User: How do you grip a surface built mostly from loops, where methionine, proline and cysteine side chains offer grease, the exposed backbone wants hydrogen-bonding partners, and an aspartate adds negative charge? The target is a DUF3347 domain-containing protein from the Chryseobacterium group, and I have a three-helix minibinder to start from.

Target sequence: MKKLIFTSVLSIFSIFNLSAQTNDASISKLYQNYLSITTALTADNSNEASKNADLFLKSAAMVDYKVLSEGNLDILRTDATKIAESRSIETQRESFGKLSKNMIWLTKKFKLADESVFIMYCPMVDASWLSAEKVVKNPFYGSSMLSCGSVKSEIK

Starting binder sequence: QPIKLNKKQMKDLLEHFNLVKDGEPTKANKKKAKRLYKKLYKVLGDTKQMRYLKEIYEAFLGRQ

Computed backbone of the complex, before any changes:
Amino acid sequence: MKKLIFTSVLSIFSIFNLSAQTNDASISKLYQNYLSITTALTADNSNEASKNADLFLKSAAMVDYKVLSEGNLDILRTDATKIAESRSIETQRESFGKLSKNMIWLTKKFKLADESVFIMYCPMVDASWLSAEKVVKNPFYGSSMLSCGSVKSEIK
Amino acid sequence: QPIKLNKKQMKDLLEHFNLVKDGEPTKANKKKAKRLYKKLYKVLGDTKQMRYLKEIYEAFLGRQ
Repeated sequence: MKKLIFTSVLSIFSIFNLSAQTNDASISKLYQNYLSITTALTADNSNEASKNADLFLKSAAMVDYKVLSEGNLDILRTDATKIAESRSIETQRESFGKLSKNMIWLTKKFKLADESVFIMYCPMVDASWLSAEKVVKNPFYGSSMLSCGSVKSEIK
Repeated sequence: QPIKLNKKQMKDLLEHFNLVKDGEPTKANKKKAKRLYKKLYKVLGDTKQMRYLKEIYEAFLGRQ
């Protein structure tokens, strides 16, 4: 009698923890296109950053408003539009910093990938970004200070 | 807050960072790193940027 009640409580707790995390294919696609912008900026490639920001915008258009509110989607679109419309890598990196803050917020609601997601921080630019890799490749400085920063945290 | 540097100050920052992060820890390179560190401290003062540079610079001075 007491054993069965105790076992039921443990099962409920385990199920609750599993259901707190959301995998969504549209959010995962958004994250993959964010990573492509990151790669372009680490390579000092403003044209590729612009192209990949356009792909990010296309993937944002596929996110159902029931998954992310219109207000949250609008913030993401605003910063990505500035990247897509610019040929100045300086302007793109400024907007990328704002986009990165909002992508980091997204990690609190969604599991963005099956693999680890690293939150990176560079004190020199006082900015953070997401990476699929533990190796530091700084998108704000690119080749000029590629290794600037460290892993701030890992989301498994 | 990002620190705004003129072209010459930015060149000094990049040179110091790349030296202390990726450079060989020779006596000559340690001397150059010390000179650049003092120059950058005059510009940046006690900022989070300068504290970060101090950490990697002191690690560089300790390498063989």

Advisor: You need nonpolar side chains that fit the grease, polar ones that reach the backbone, and positive charge near the aspartate, all at once. The target residues that matter include P123, M124, D126, S144, M145, S147, C148 and G149. Bear in mind that the structures and the binding effects discussed here are all computer predictions, with nothing measured. I'll call the best design so far the parent, and compare each mutant with it.

User: Start with helix 1 of the binder. Is L13F something I'd regret ordering, binding-wise?

Advisor: Probably; predicted binding gets worse. In the parent, L13 packs against the target's M124. With F13 the model no longer settles on a trustworthy placement, so there are no new contacts to read. My inference is that the larger, rigid aromatic ring fits less well here than leucine. The parent stays as it is.

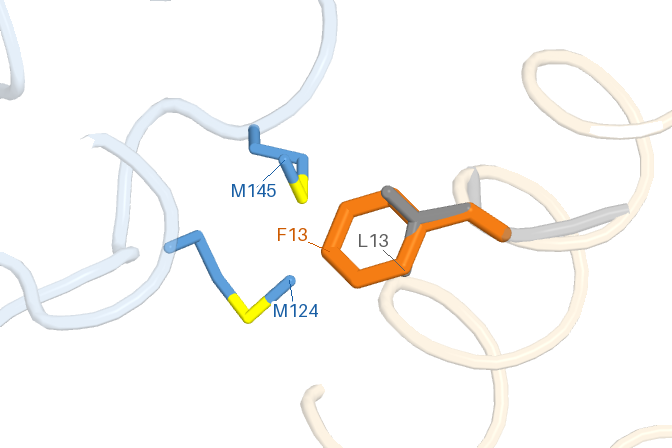
L13F on the binder, laid onto the earlier design's pose, with the old side chain in gray, the new one in orange and the target's M124 and M145 in blue. Only one of the repeated predictions is pictured each time, with dashes for its possible hydrogen bonds; the text goes by what most predictions agree on, which may be fewer bonds.

User: Next door, is binding to the target preserved in the L14I mutant?

Advisor: No, it's predicted to drop sharply. L14 sits against the target's S144 and M145, and the I14 mutant gives no pose worth relying on. Isoleucine is about as big as leucine but branches closer to the backbone, so shape, rather than greasiness, is the likelier problem. The parent is unchanged.

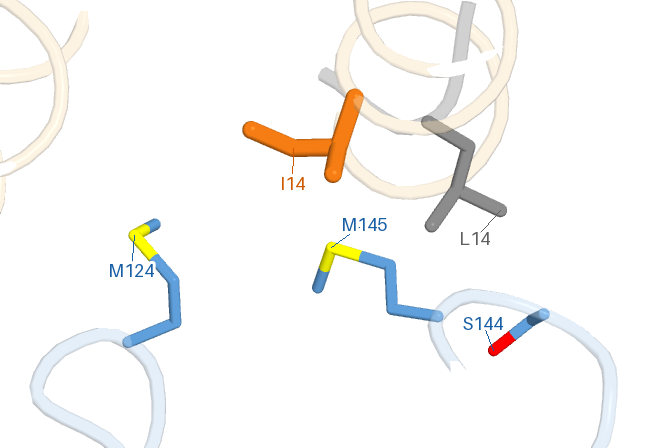
L14I on the binder, laid onto the earlier design's pose, near the target's M124, S144 and M145.

User: Is Q1Y + F17L, one mutation in the N-terminal loop and one in helix 1, tolerated without loss of affinity?

Advisor: No, a large loss of affinity is predicted. In the parent, Q1 uses its own backbone to hydrogen-bond the target's D126, while F17 packs on M145 and C148. The mutant's placement is too uncertain to show what replaces them. Leucine does lack phenylalanine's flat ring, which may matter beside M145, but the pair can't tell us which mutation does the harm. We keep the parent.

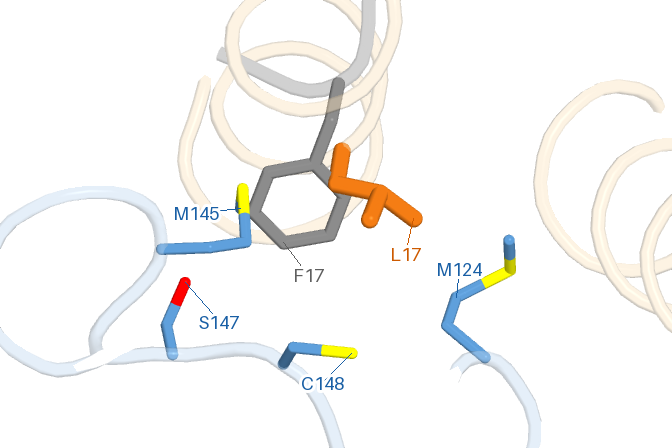
F17L on the binder, near the target's M124, M145, S147 and C148.

User: Now helix 3. Is binding to the target enhanced by the Y52E + L53I mutant?

Advisor: No, it's predicted to be much diminished. Y52 does two jobs in the parent: it packs on the target's P123, M124 and C148, and its side chain hydrogen-bonds the backbone of G149. L53 packs on M124. The model can't place the mutant reliably. A charged glutamate is a poor match for that nonpolar patch, I'd infer, though L53I may contribute too. The parent stands.

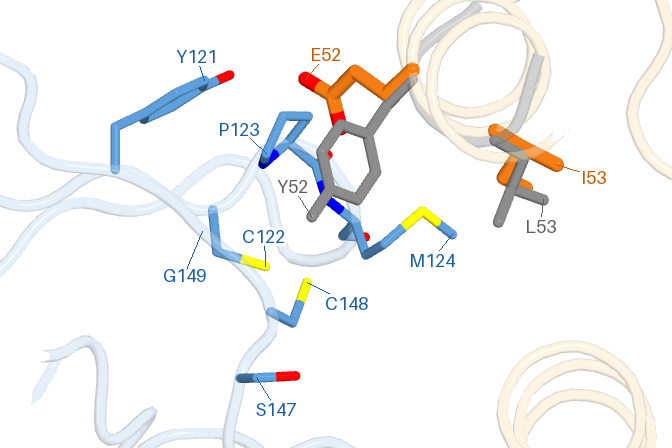
Y52E and L53I on the binder, laid onto the earlier design's pose, near the target's Y121, C122, P123, M124, S147, C148 and G149.

User: Compare the Q1A + K21H mutant with the parent: which is predicted to bind more tightly?

Advisor: The parent, by a wide margin. K21, in helix 1, lies against the target's S147, and Q1 makes its backbone hydrogen bond to D126. Swapping the Q1 side chain needn't remove a backbone bond directly, and the mutant has no dependable pose to check. Histidine is shorter than lysine, so it may reach S147 less well, but the two mutations aren't separated. The parent carries on.

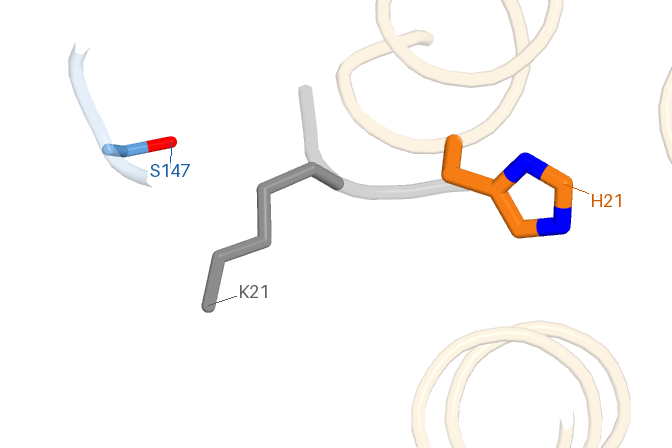
K21H on the binder, laid onto the earlier design's pose, near the target's S147.

User: Back to position 14. Is L14A something I'd regret ordering?

Advisor: No, it's predicted to improve binding. A14 still touches the target's S144 but gives up L14's contact with M145. Meanwhile L13 picks up M145, and M10 now packs on Y141. I'd infer that a smaller side chain lets the neighbouring residues sit closer, which also fits the trouble with isoleucine here. L14A becomes the new parent.

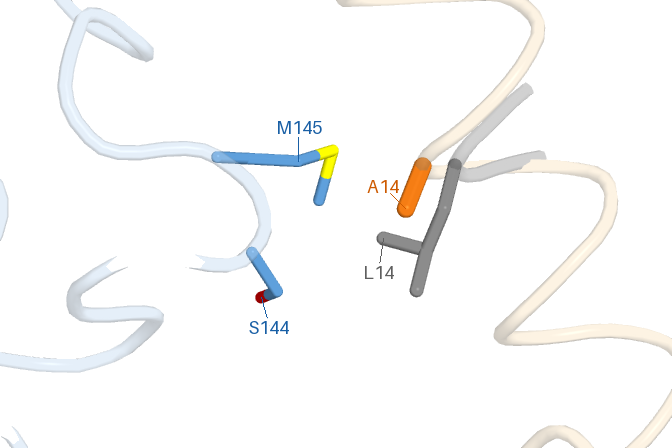
L14A on the binder, near the target's S144 and M145.

User: With A14 in place, is binding preserved in the Q1W + E58R mutant?

Advisor: Preserved and improved, according to the prediction. In this parent Q1 makes only marginal contact with D126. W1 instead packs on the target's R93, E94, V125 and F140. E58, in helix 3, has no lasting contact with the target, and neither does R58. The broad aromatic surface of tryptophan is the likelier source of the gain, but the mutations come as a pair, so that isn't proven. Both go into the new parent.

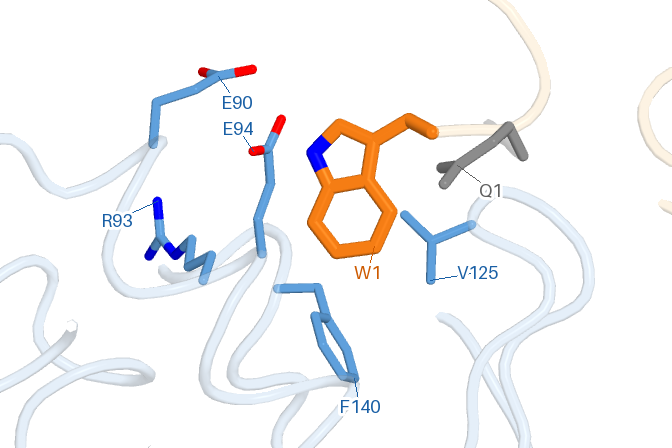
Q1W on the binder, with the old binder laid onto the new pose, near the target's E90, R93, E94, V125 and F140.

User: Is F17Y, on its own, tolerated without loss of affinity?

Advisor: No, some affinity is predicted to be lost. That's surprising from the contacts: Y17 keeps F17's packing on the target's M145, S147 and C148, and adds hydrogen bonds to the backbone of S147 and C148. The one visible loss is Y52's packing on C148. Perhaps the added polar hydroxyl costs more in this greasy spot than its hydrogen bonds repay. F17 stays in the parent.

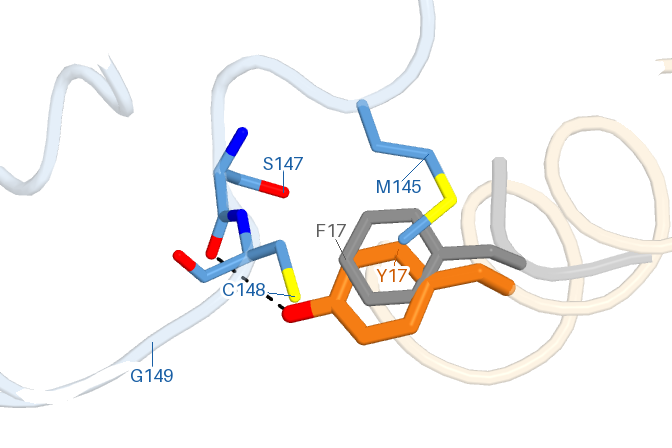
F17Y on the binder, near the target's M145, S147, C148 and G149.

User: Is binding enhanced by the K48Y + Y52K mutant, both in helix 3?

Advisor: No, a large drop is predicted. K48 forms a salt bridge with the target's D126, and Y52 covers P123, M124 and C148 while bonding to the G149 backbone. The mutant has no well-defined pose. Tyrosine can't supply K48's positive charge, and lysine lacks Y52's ring, so either change could hurt; the pair doesn't say which does. The parent is kept.

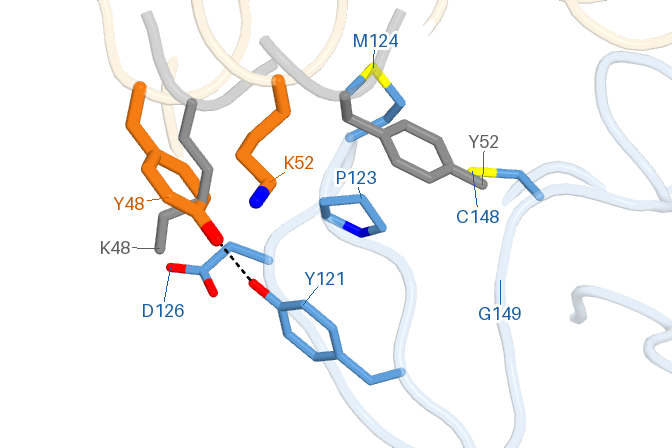
K48Y and Y52K on the binder, near the target's Y121, P123, M124, D126, C148 and G149.

User: Compare the P2E + L13Y mutant with the parent: which should bind more tightly?

Advisor: The parent, and the predicted gap is large. P2, in the N-terminal loop, packs on the target's V125; E2 puts a negative charge close to D126, which should repel it. Y13 keeps L13's contacts with M124 and M145. L5 and M10 gain contact with M124, and A14 trades S144 for M145, but Q49 loses its hydrogen bond to the P123 backbone and Y52 loses M124. Neither mutation can be blamed alone. The parent holds.

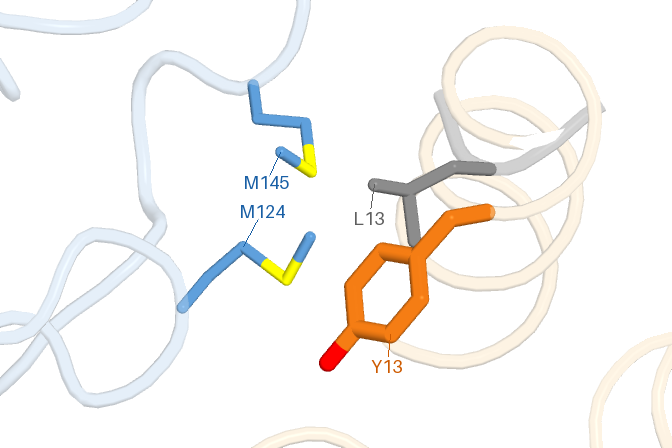
L13Y on the binder, near the target's M124 and M145.

User: Is P2M, by itself, something I'd regret ordering?

Advisor: Not really; predicted binding is about the same. M2 keeps P2's packing on the target's V125 and adds F140. One nonpolar side chain replaces another, so a small effect is reasonable, and the extra contact doesn't translate into a predicted gain. With nothing won, P2 remains in the parent.

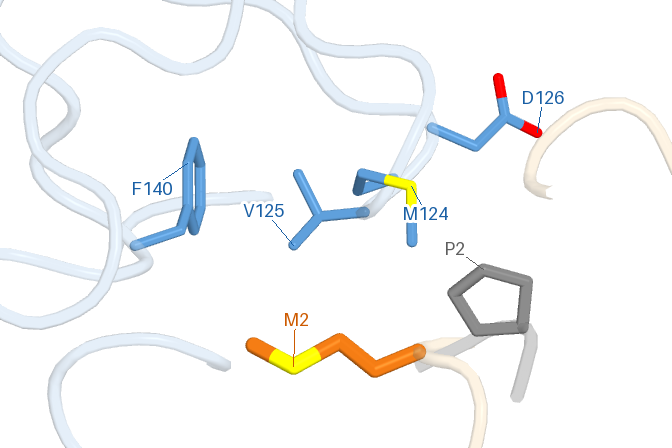
P2M on the binder, near the target's M124, V125, D126 and F140.

User: Is binding preserved in the L13Y + D22N mutant, with both mutations in helix 1?

Advisor: No, it's predicted to be greatly reduced. Y13 again holds on to the target's M124 and M145. D22 only grazes S147, and N22 has no stable contact. Elsewhere P2 gains D126 and A14 swaps S144 for M145, while Y52 and L53 both lose M124. The bulkier, more polar Y13 may disturb its surroundings, but D22N changes alongside it, so that's only a suspicion. The parent remains.

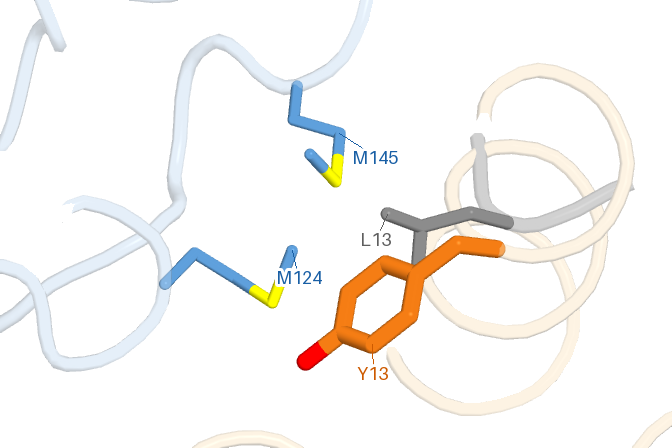
L13Y on the binder, near the target's M124 and M145.

User: Is L44Y + I56L, in helices 2 and 3, tolerated without loss of affinity?

Advisor: Yes, and predicted affinity even improves. L44 has no lasting contact with the target, whereas Y44 packs on M124. Position 56 stays away from the target with either side chain. Tyrosine's larger aromatic side chain plausibly helps by covering more of M124, though I56L could still act through the binder's own fold. Both mutations join the parent.

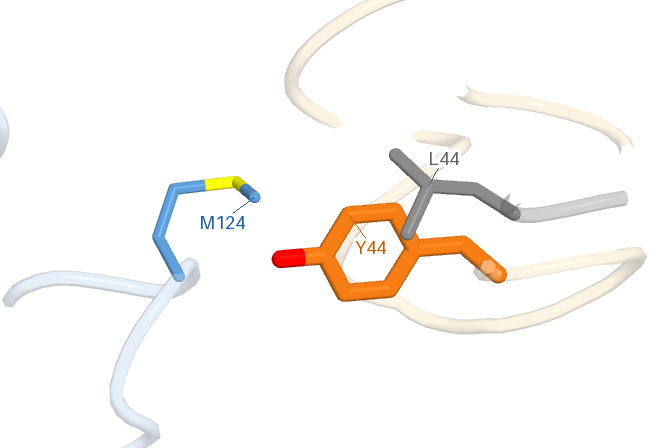
L44Y on the binder, near the target's M124.

User: Is binding to the target enhanced by Y44E in this new parent?

Advisor: No, it's predicted to be strongly diminished. E44 loses the packing on M124, and Y52 loses its hydrogen bond to the G149 backbone. A negatively charged side chain is a poor substitute for an aromatic one beside a methionine, I'd infer. This is a single mutation, so the predicted loss belongs to position 44. Y44 stays.

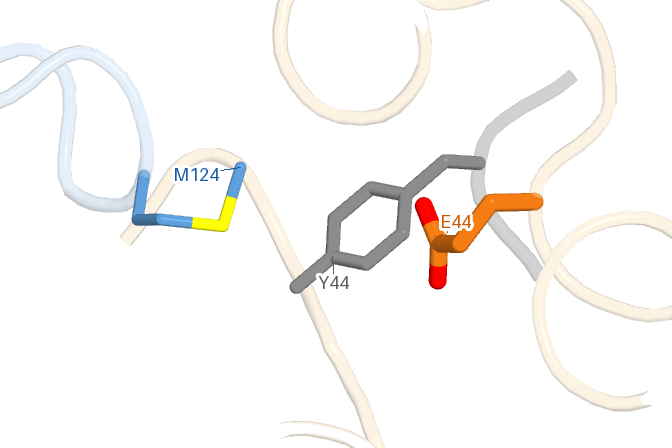
Y44E on the binder, near the target's M124.

User: Compare the P2K + Y52L mutant with the parent: which is predicted to bind more tightly?

Advisor: The parent, by far. L52 keeps only the target's P123, giving up M124, C148 and the hydrogen bond to G149. K2 has no steady contact in place of P2's packing on V125, and Y44 comes off M124. Leucine is greasy but has neither a ring nor a hydroxyl, which probably matters at 52; how much K2 adds is unknown. The parent is unchanged.

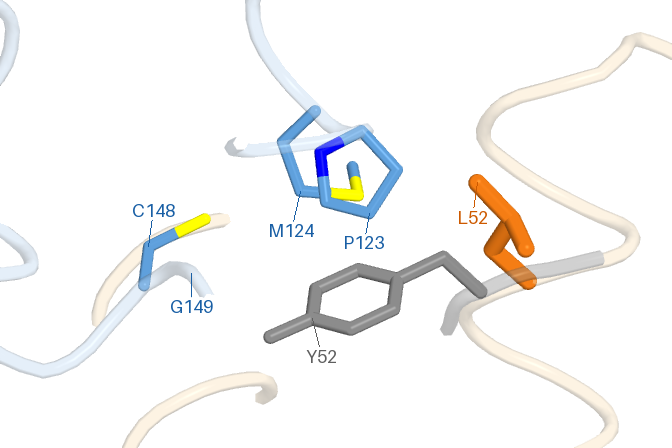
Y52L on the binder, near the target's P123, M124, C148 and G149.

User: Is L53F, alone in helix 3, something I'd regret ordering?

Advisor: Probably; predicted binding gets much worse. F53 still packs on the target's M124, as L53 does, so the direct contact looks intact. What disappears is the hydrogen bond from neighbouring Y52 to the G149 backbone. The bulkier ring may push Y52 out of place, but that's an inference. L53 stays in the parent.

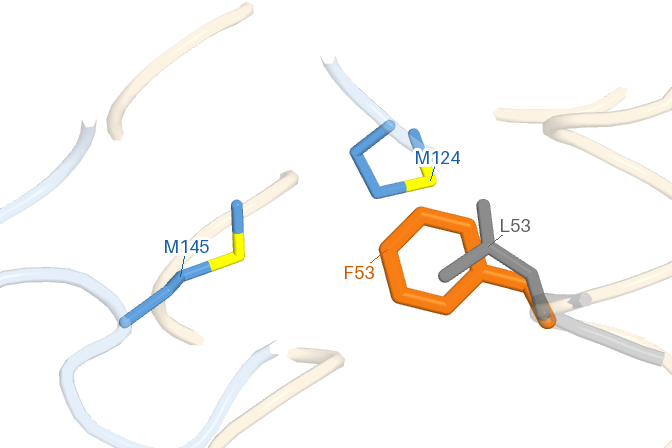
L53F on the binder, near the target's M124 and M145.

User: Is binding preserved in the Y44A mutant?

Advisor: No, it's predicted to fall sharply. A44 is too small to keep Y44's contact with M124. W1 shifts toward that methionine, packing on it and hydrogen-bonding its backbone, but leaves R93, E94 and V125. The rearrangement evidently doesn't make up for the missing aromatic side chain in the prediction. The parent keeps Y44.

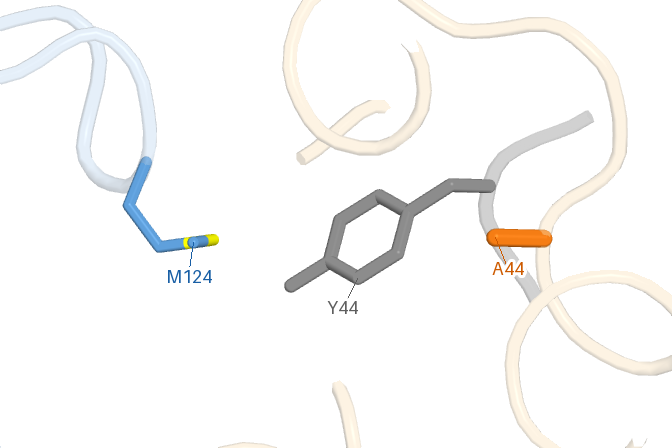
Y44A on the binder, near the target's M124.

User: Is P2E + Y52M tolerated without loss of affinity?

Advisor: No, a heavy loss of affinity is predicted. M52 still packs on the target's P123 and M124, but loses C148 and the hydrogen bond to G149. E2 again brings negative charge close to D126, and Q49 drops its hydrogen bond to the P123 backbone. Methionine can offer grease but not tyrosine's hydroxyl; repulsion at position 2 may matter as well, and the pair leaves the shares open. The parent stands.

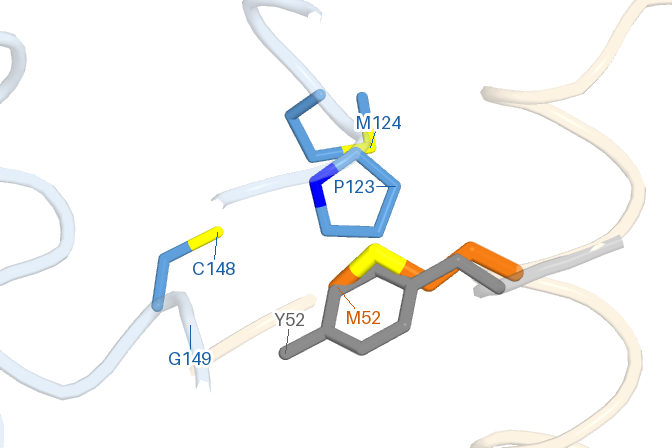
Y52M on the binder, near the target's P123, M124, C148 and G149.

User: Is binding enhanced by A14G + Q49L, in helices 1 and 3?

Advisor: No, it's predicted to be far weaker. A14 packs on the target's S144 and M145, and Q49 both packs on M124 and hydrogen-bonds the P123 backbone. The model finds no convincing pose for the mutant. Leucine can't make Q49's hydrogen bond, and glycine tends to loosen a helix, so both are suspects and neither is singled out. The parent is retained.

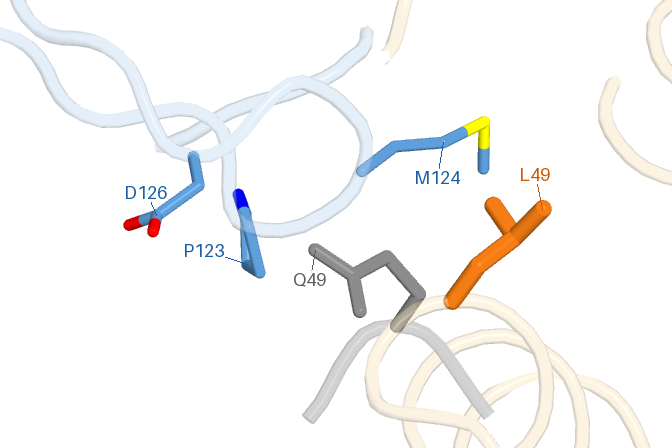
Q49L on the binder, near the target's P123, M124 and D126.

User: So which design is best overall, and what does this target want from a binder?

Advisor: The best is the parent carrying L14A, Q1W, E58R, L44Y and I56L, predicted to bind far better than the starting design.

Final binder sequence: WPIKLNKKQMKDLAEHFNLVKDGEPTKANKKKAKRLYKKLYKVYGDTKQMRYLKELYRAFLGRQ

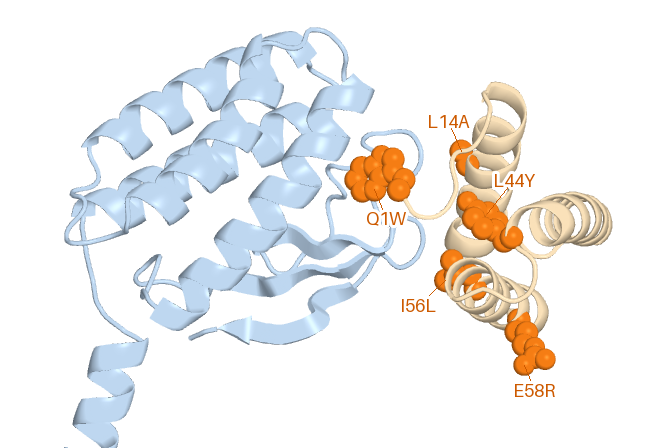
The whole final complex, with the target in pale blue, the binder in pale orange and the side chains that differ from the start as orange spheres.

The predictions favor a close-fitting nonpolar face with a few well-placed polar contacts. On helix 1, keep leucine at 13: phenylalanine does worse alone, and tyrosine appears only in losing pairs. Keep position 14 small, since alanine beats leucine and isoleucine fails; glycine is tested only alongside Q49L. Phenylalanine suits 17, where tyrosine is worse despite its extra hydrogen bonds. N18, which hydrogen-bonds the S144 backbone, is never varied, so leave it alone.

Aromatic side chains earn their place at 44 and probably at 52. Removing Y44 is costly with either alanine or glutamate. Y52 combines packing with a hydrogen bond to G149, and every replacement, whether glutamate, lysine, leucine or methionine, loses heavily, though always with a partner mutation. Beside it, L53 should stay leucine, because phenylalanine is much worse even with M124 still in contact.

At the N-terminus, W1 covers R93, E94, V125 and F140, though its benefit isn't separated from E58R. Position 2 accepts proline or methionine equally; glutamate and lysine there appear only in losing pairs. Near D126, a positive charge such as K48 makes sense and a negative one is best avoided, while Q49 is worth keeping for the P123 backbone. Neither K48 nor Q49 is tested alone.

Above all, don't judge a mutant by its direct contacts alone. F17Y and L53F both keep their packing, yet both are predicted to bind worse.